User: How can a nanobody hold on to a largely helical surface crowded with charged and polar side chains, which water already satisfies? The site is on a putative pterin-4-alpha-carbinolamine dehydratase from Actinomycetes.

Target sequence: MSRLLTDDEVSRQLADLPGWSREGDALVAGIEAPDFPAAIRLVTAAADEAEQMNHHPDIDIRWRTTRWRLTTHDAGGLTQLDIELAHRISTAARAEGAVLDG

Starting nanobody: QVQLVESGGGLVQAGGSLRLACIASGRSLEFYAMAWFRQAPGKEREFVAAISDDGGNTYYGESVKGRFTISRDNAKNTVYLQMNRLKPEDTAVYFCAAGYDDDGDYYDESDVFFWGQGTQVTVSS

The predicted pose of the binder on its target:
Amino acid sequence: MSRLLTDDEVSRQLADLPGWSREGDALVAGIEAPDFPAAIRLVTAAADEAEQMNHHPDIDIRWRTTRWRLTTHDAGGLTQLDIELAHRISTAARAEGAVLDG
Amino acid sequence: QVQLVESGGGLVQAGGSLRLACIASGRSLEFYAMAWFRQAPGKEREFVAAISDDGGNTYYGESVKGRFTISRDNAKNTVYLQMNRLKPEDTAVYFCAAGYDDDGDYYDESDVFFWGQGTQVTVSS
């Protein structure tokens, strides 16, 4: 069973995740890639990470802007899976020259 | 950048003891389950021991139960493996691993987020 993170544990870990914020029981970020192909490569890289973790984001793609929403549905909130996936998405975004900011 | 650095390996005679340490940087270990794996020459890497993020649950491979003890000190961002009554078959490279705290008894390698570089343990007969 996945351990739910407390509000304090989420807040402390968000300090290391620039561009991510908490929205209720989810972590959210907006990411602007240099162009549409870069946005798709970001999504593809994130998909590979999500499959390895068996933990998947909600993704909205509008041209070169993507919006990401992470939560652990079966736990009913935020777990360390959400934090780790956020880190992996951020790393993939930086590799594509994308900027994390809403 | 997350780094896990193992230390405490070396050469020891059968029946002896070693204490391995794994120190993390770049991420607080308090949010991760921690584990030790080992790989002997020519063999697949195998699970040795795991400890939950709060230290409340420990898990051991059958071949090390009763001889090895995993522990953690989250304030020092460190996990330990105390290895007693060592046998030649314990000879291996020992890897520290950090991963998701699943409500299971063991961690296979697919649950690992971060690996250390490994430390050699050699047990002479």

Expert: It has to offer polar partners in place of that water and cover what nonpolar surface there is. All structures here are computed, and every effect reflects how a prediction model scores the interface, with nothing measured. Numbering runs sequentially along each chain, without an antibody scheme.

In the binder's CDR1, R27 and E30 form salt bridges with target E84 and R12, F31 lies against E9, Q13 and Q80, and Y32 hydrogen-bonds to Q80. In CDR2, D53 pairs with target R3. In CDR3, Y100 meets target S2 and L81, D103 touches M1, and F113 rests on M53 and E84.

User: What does Y100P in CDR3 do?

Expert: This mutant is predicted to bind better and becomes the working design. Proline gives up tyrosine's packing and hydrogen bond with target S2 but keeps L81. Binder D101 gains a backbone-to-backbone hydrogen bond with target R3, and D102 bonds to the backbone of S2. Proline restricts the chain, so it may hold the loop in a shape that suits the target's N-terminus.

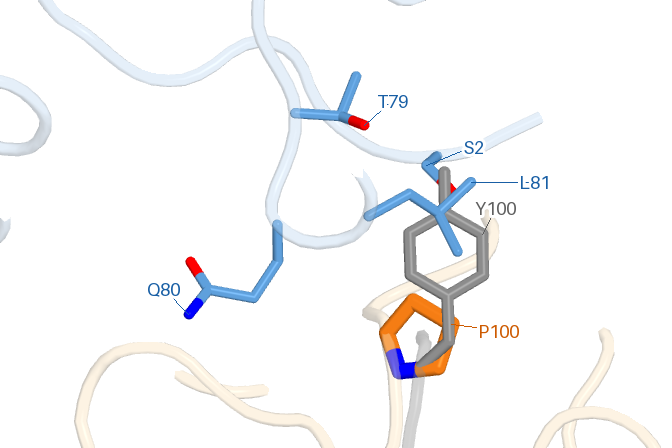
Y100P near target S2, Q80 and L81, with the old side chain gray, the new one orange and target residues blue. Each close-up shows one of several predicted models, with close polar atoms joined by dashes; a bond that most other predictions lack is treated as absent in the text.

User: And F31R in CDR1?

Expert: By the score, it is far inferior. Phenylalanine in the working design lies against target E9, R12, Q13 and Q80, whereas the arginine mutant cannot be placed reliably on the target. The flat ring probably covers the nonpolar stems of those side chains in a way a flexible, charged group cannot.

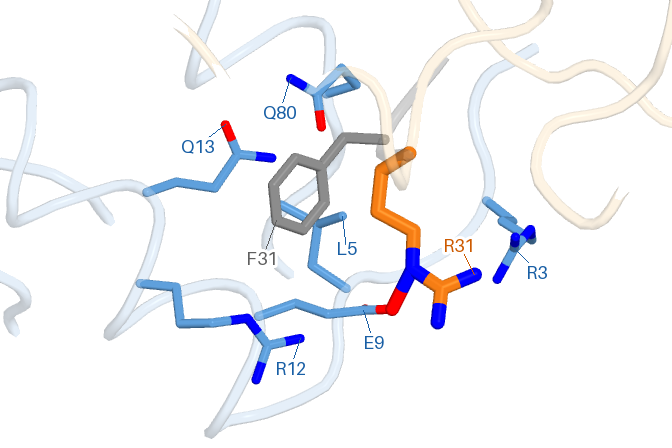
F31R with target E9, R12, Q13 and Q80.

User: How about F31M?

Expert: It is predicted to bind much worse. The ring's contacts again give way to an uncertain binding position. Methionine is nonpolar too, so that property alone seems insufficient.

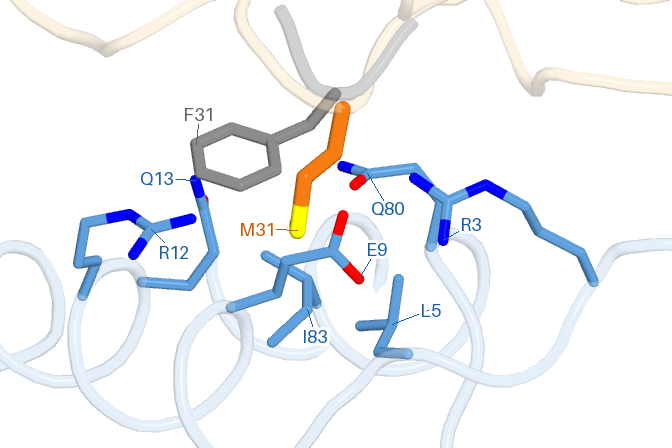
F31M among target L5, E9, R12, Q13 and Q80.

User: What happens with S110D in CDR3?

Expert: The score is essentially unchanged, and serine stays. Either residue only grazes target Q52, so the added charge probably remains in water.

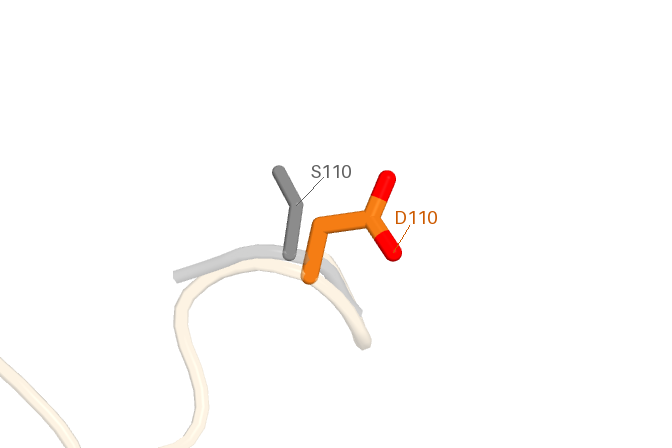
S110D, with no target residue close enough to be drawn.

User: What about D53E+F113N, in CDR2 and CDR3?

Expert: The pair is predicted to bind far worse. Binder E53 keeps the salt bridge to target R3 and adds packing there. N113, however, loses phenylalanine's hold on target M53, L81 and E84 and merely brushes R88. Binder F31 also leaves R12, and the D101 and D102 bonds to the target's N-terminal backbone disappear. Lost nonpolar cover at 113 is a plausible cause, though the two replacements are not separated.

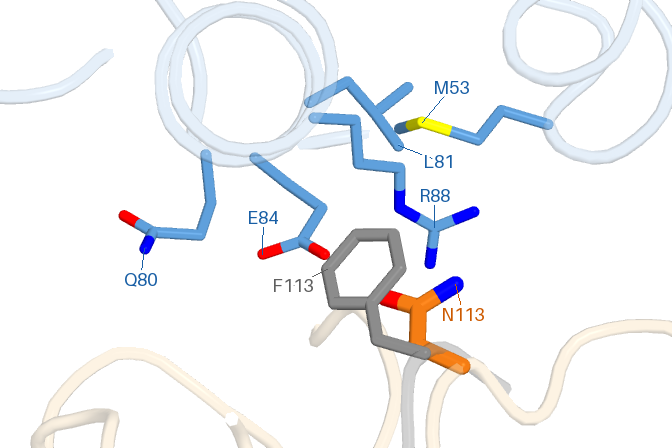
F113N with target M53, L81, E84 and R88.

User: How does F31I fare?

Expert: It is inferior by the score. Isoleucine keeps target E9, Q13 and Q80, trades R12 for L5 and I83, and bonds to Q80 through its backbone. Binder S28 and G99 gain backbone hydrogen bonds too. But Y32 loses Q80, D101 loses its bond to R3, and E30 comes near the like-charged target E9. The branched side chain seems to reseat the loops less favorably.

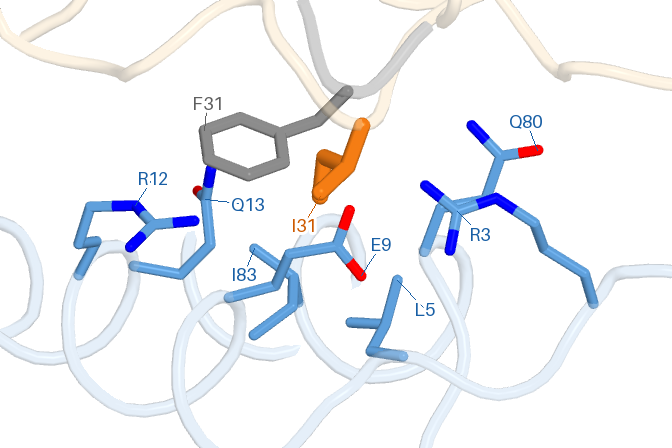
F31I with target L5, E9, Q13, Q80 and I83.

User: And Y32H, next door in CDR1?

Expert: Predicted binding is about the same, so tyrosine stays. Histidine still leans on target Q80 but lacks the hydrogen bond to it, and binder D102 loses its bond to the S2 backbone. Neither bond appears essential.

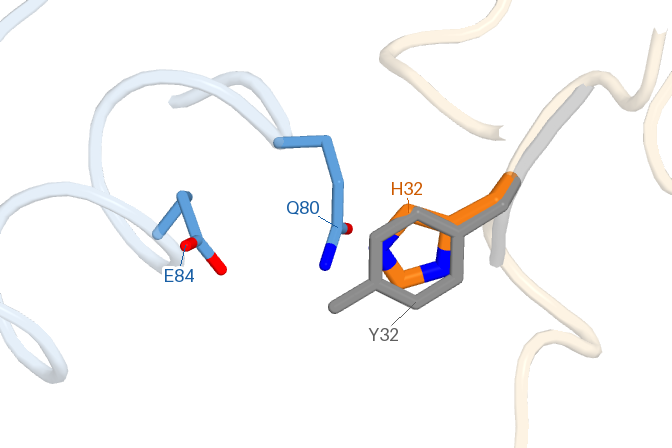
Y32H beside target Q80 and E84.

User: What does F31L give?

Expert: A mutant that is far inferior by the score. Leucine trades target R12 for L5, retains E9, Q13 and Q80, and makes a backbone hydrogen bond to Q80. Binder E30 and D101 find new bonds to Q13 and Q80, while the Y32 contacts with Q80 and the D101 bond to R3 vanish. The contacts do not explain why it falls further than isoleucine.

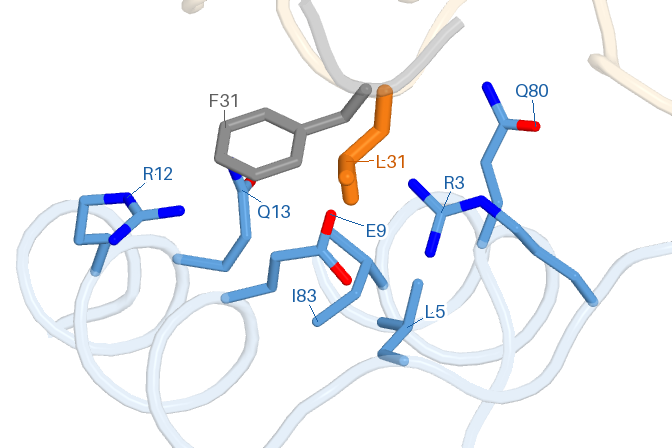
F31L with target L5, E9, R12, Q13 and Q80.

User: What about F31N+S110T?

Expert: Together they are predicted to bind worse. Asparagine hydrogen-bonds to target E9 and Q13 and still touches Q80, but loses R12. Threonine drops the faint Q52 contact, and binder D102 lets go of the S2 backbone. The new polar bonds may not repay the loss of the ring, although this pair cannot settle that by itself.

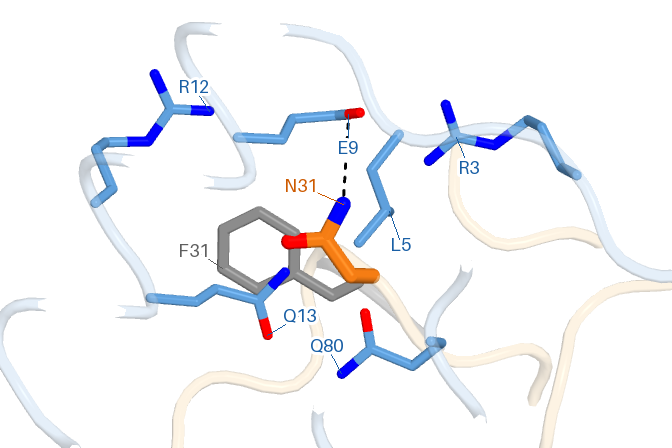
F31N with target E9, R12, Q13 and Q80.

User: And F113H in CDR3?

Expert: Predicted binding is much worse. Histidine retains target E84 but loses M53 and L81. Binder F31 again leaves R12, and the D101 and D102 bonds to the target backbone go. All this happens with D53 untouched, which suggests that a polar side chain at 113 suits the nonpolar patch poorly even when it is a ring.

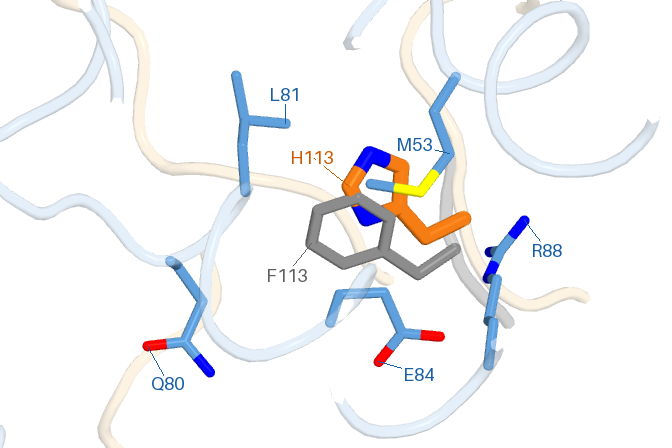
F113H with target M53, L81, E84 and R88.

User: How does D102H in CDR3 compare?

Expert: It is level by the score and is not kept. Aspartate's hydrogen bonds with target S2 are exchanged for histidine resting against M1. The exposed end of the target chain may accommodate either.

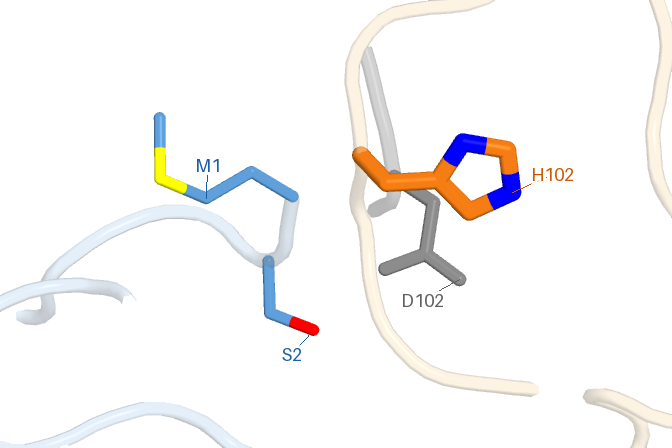
D102H beside target M1 and S2.

User: What about R27P in CDR1?

Expert: This replacement is predicted to bind worse. Arginine pairs with target E84 and lies along H87, while proline makes no lasting contact. It lacks both the reach and the charge, which probably explains the drop.

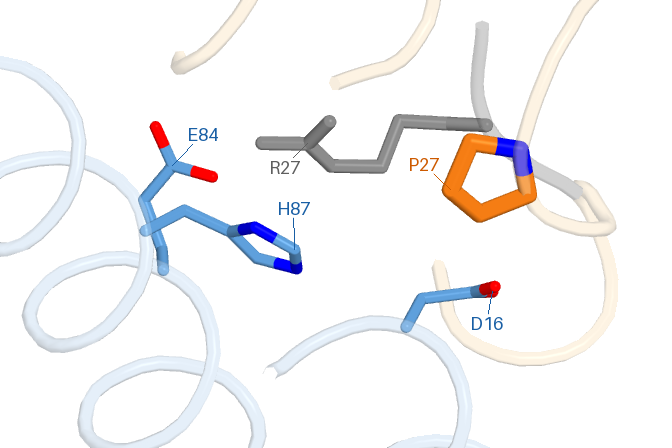
R27P with target D16, E84 and H87.

User: And R27T+F114R, in CDR1 and CDR3?

Expert: The combination is inferior by the score. Threonine only skims target D16 and H87. R114 replaces phenylalanine's packing on E84 with a salt bridge, but sits near the positive target R88. Binder V2 picks up H87, and D101 loses its bond to R3. Supplying the charge from this side may bring repulsion, though either replacement could be responsible.

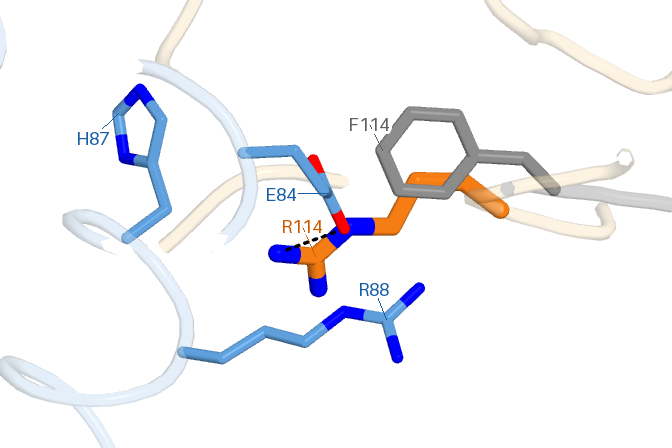
F114R with target E84, H87 and R88.

User: What do D103S+S110T do in CDR3?

Expert: They leave predicted binding much as it was and are not carried forward. Before and after, binder positions 103 and 110 have only glancing contact with target M1 and Q52, respectively. The D102 bond to the S2 backbone goes without evident cost. S110T being tolerated here points toward F31N as the cause of the earlier pair's decline.

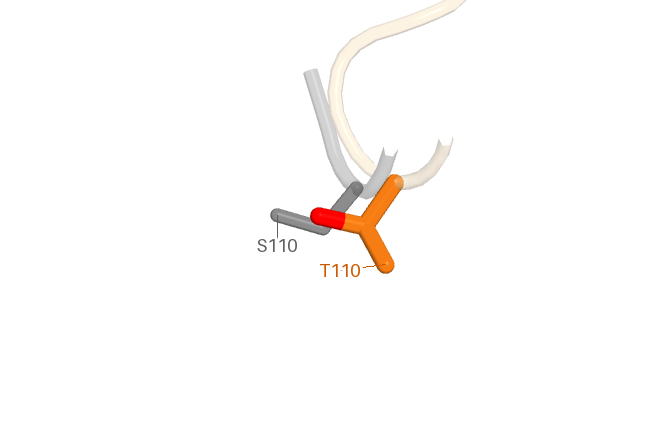
S110T, with no target residue near enough to be shown.

User: How about M34R+F113L, in CDR1 and CDR3?

Expert: This mutant is superior by the score and becomes the working design. Leucine keeps target M53 and E84, gives up L81, and gains a backbone hydrogen bond to R88. Binder D102 loses its bond to the S2 backbone. Unlike asparagine and histidine, leucine preserves nonpolar cover of M53, which may matter more than a ring. Neither methionine nor arginine at binder 34 makes steady target contact, but an indirect effect is possible, so the gain belongs to the pair.

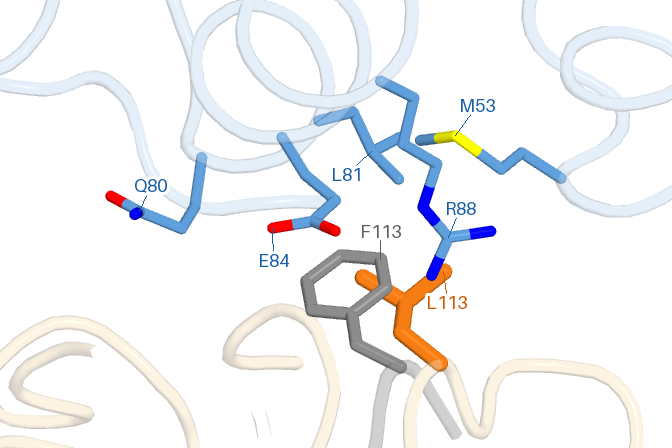
F113L with target M53, L81, E84 and R88.

User: And F31A on that background?

Expert: It is predicted to bind far worse. The ring's packing on target E9, R12, Q13 and Q80 shrinks to light touches on R3, Q13 and Q80, and binder D53 ends up near the like-charged E9. A methyl group is probably too small to fill the space.

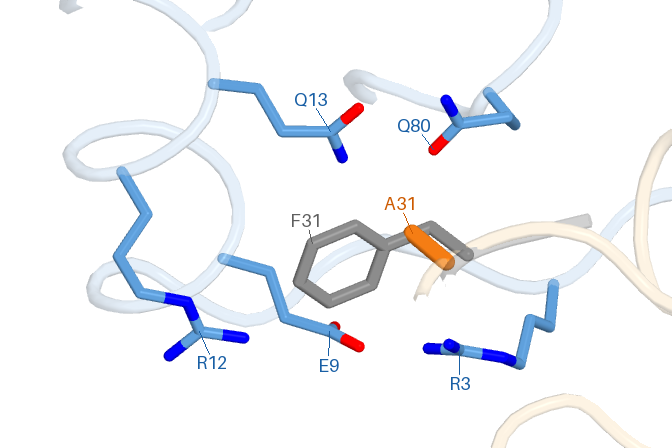
F31A with target R3, E9, R12, Q13 and Q80.

User: Which design comes out best overall?

Expert: The one carrying M34R+Y100P+F113L. It is predicted to bind far better than the starting nanobody, with a confidently modelled interface.

Final sequence: QVQLVESGGGLVQAGGSLRLACIASGRSLEFYARAWFRQAPGKEREFVAAISDDGGNTYYGESVKGRFTISRDNAKNTVYLQMNRLKPEDTAVYFCAAGPDDDGDYYDESDVLFWGQGTQVTVSS

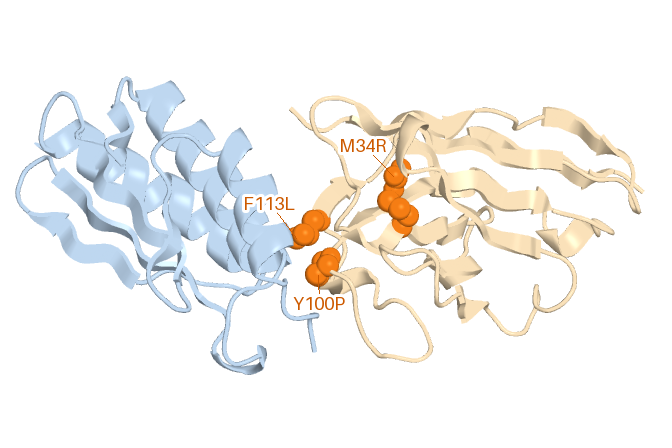
The final complex, with the target pale blue, the binder pale orange and side chains that differ from the start as orange spheres.

User: So what does this target want from a binder?

Expert: The predictions favor phenylalanine at binder 31, spread over target E9, R12, Q13 and Q80; no alternative tried matches it. They favor proline at 100, against target L81, and a nonpolar side chain at 113 covering target M53, with leucine alongside R34 scoring best.

Around these, arginine at binder 27 is favored for reaching target E84 and H87. The best design also retains the salt bridges from E30 to target R12 and D53 to R3, with Y32 on Q80 and F114 on E84, though their individual worth is less clear. Binder 32, 102, 103 and 110 tolerate the replacements tried.

The predictions argue against giving up the ring at 31, putting a polar side chain at 113, or removing the arginine at 27. Added hydrogen bonds do not appear to make up for a poorer nonpolar fit.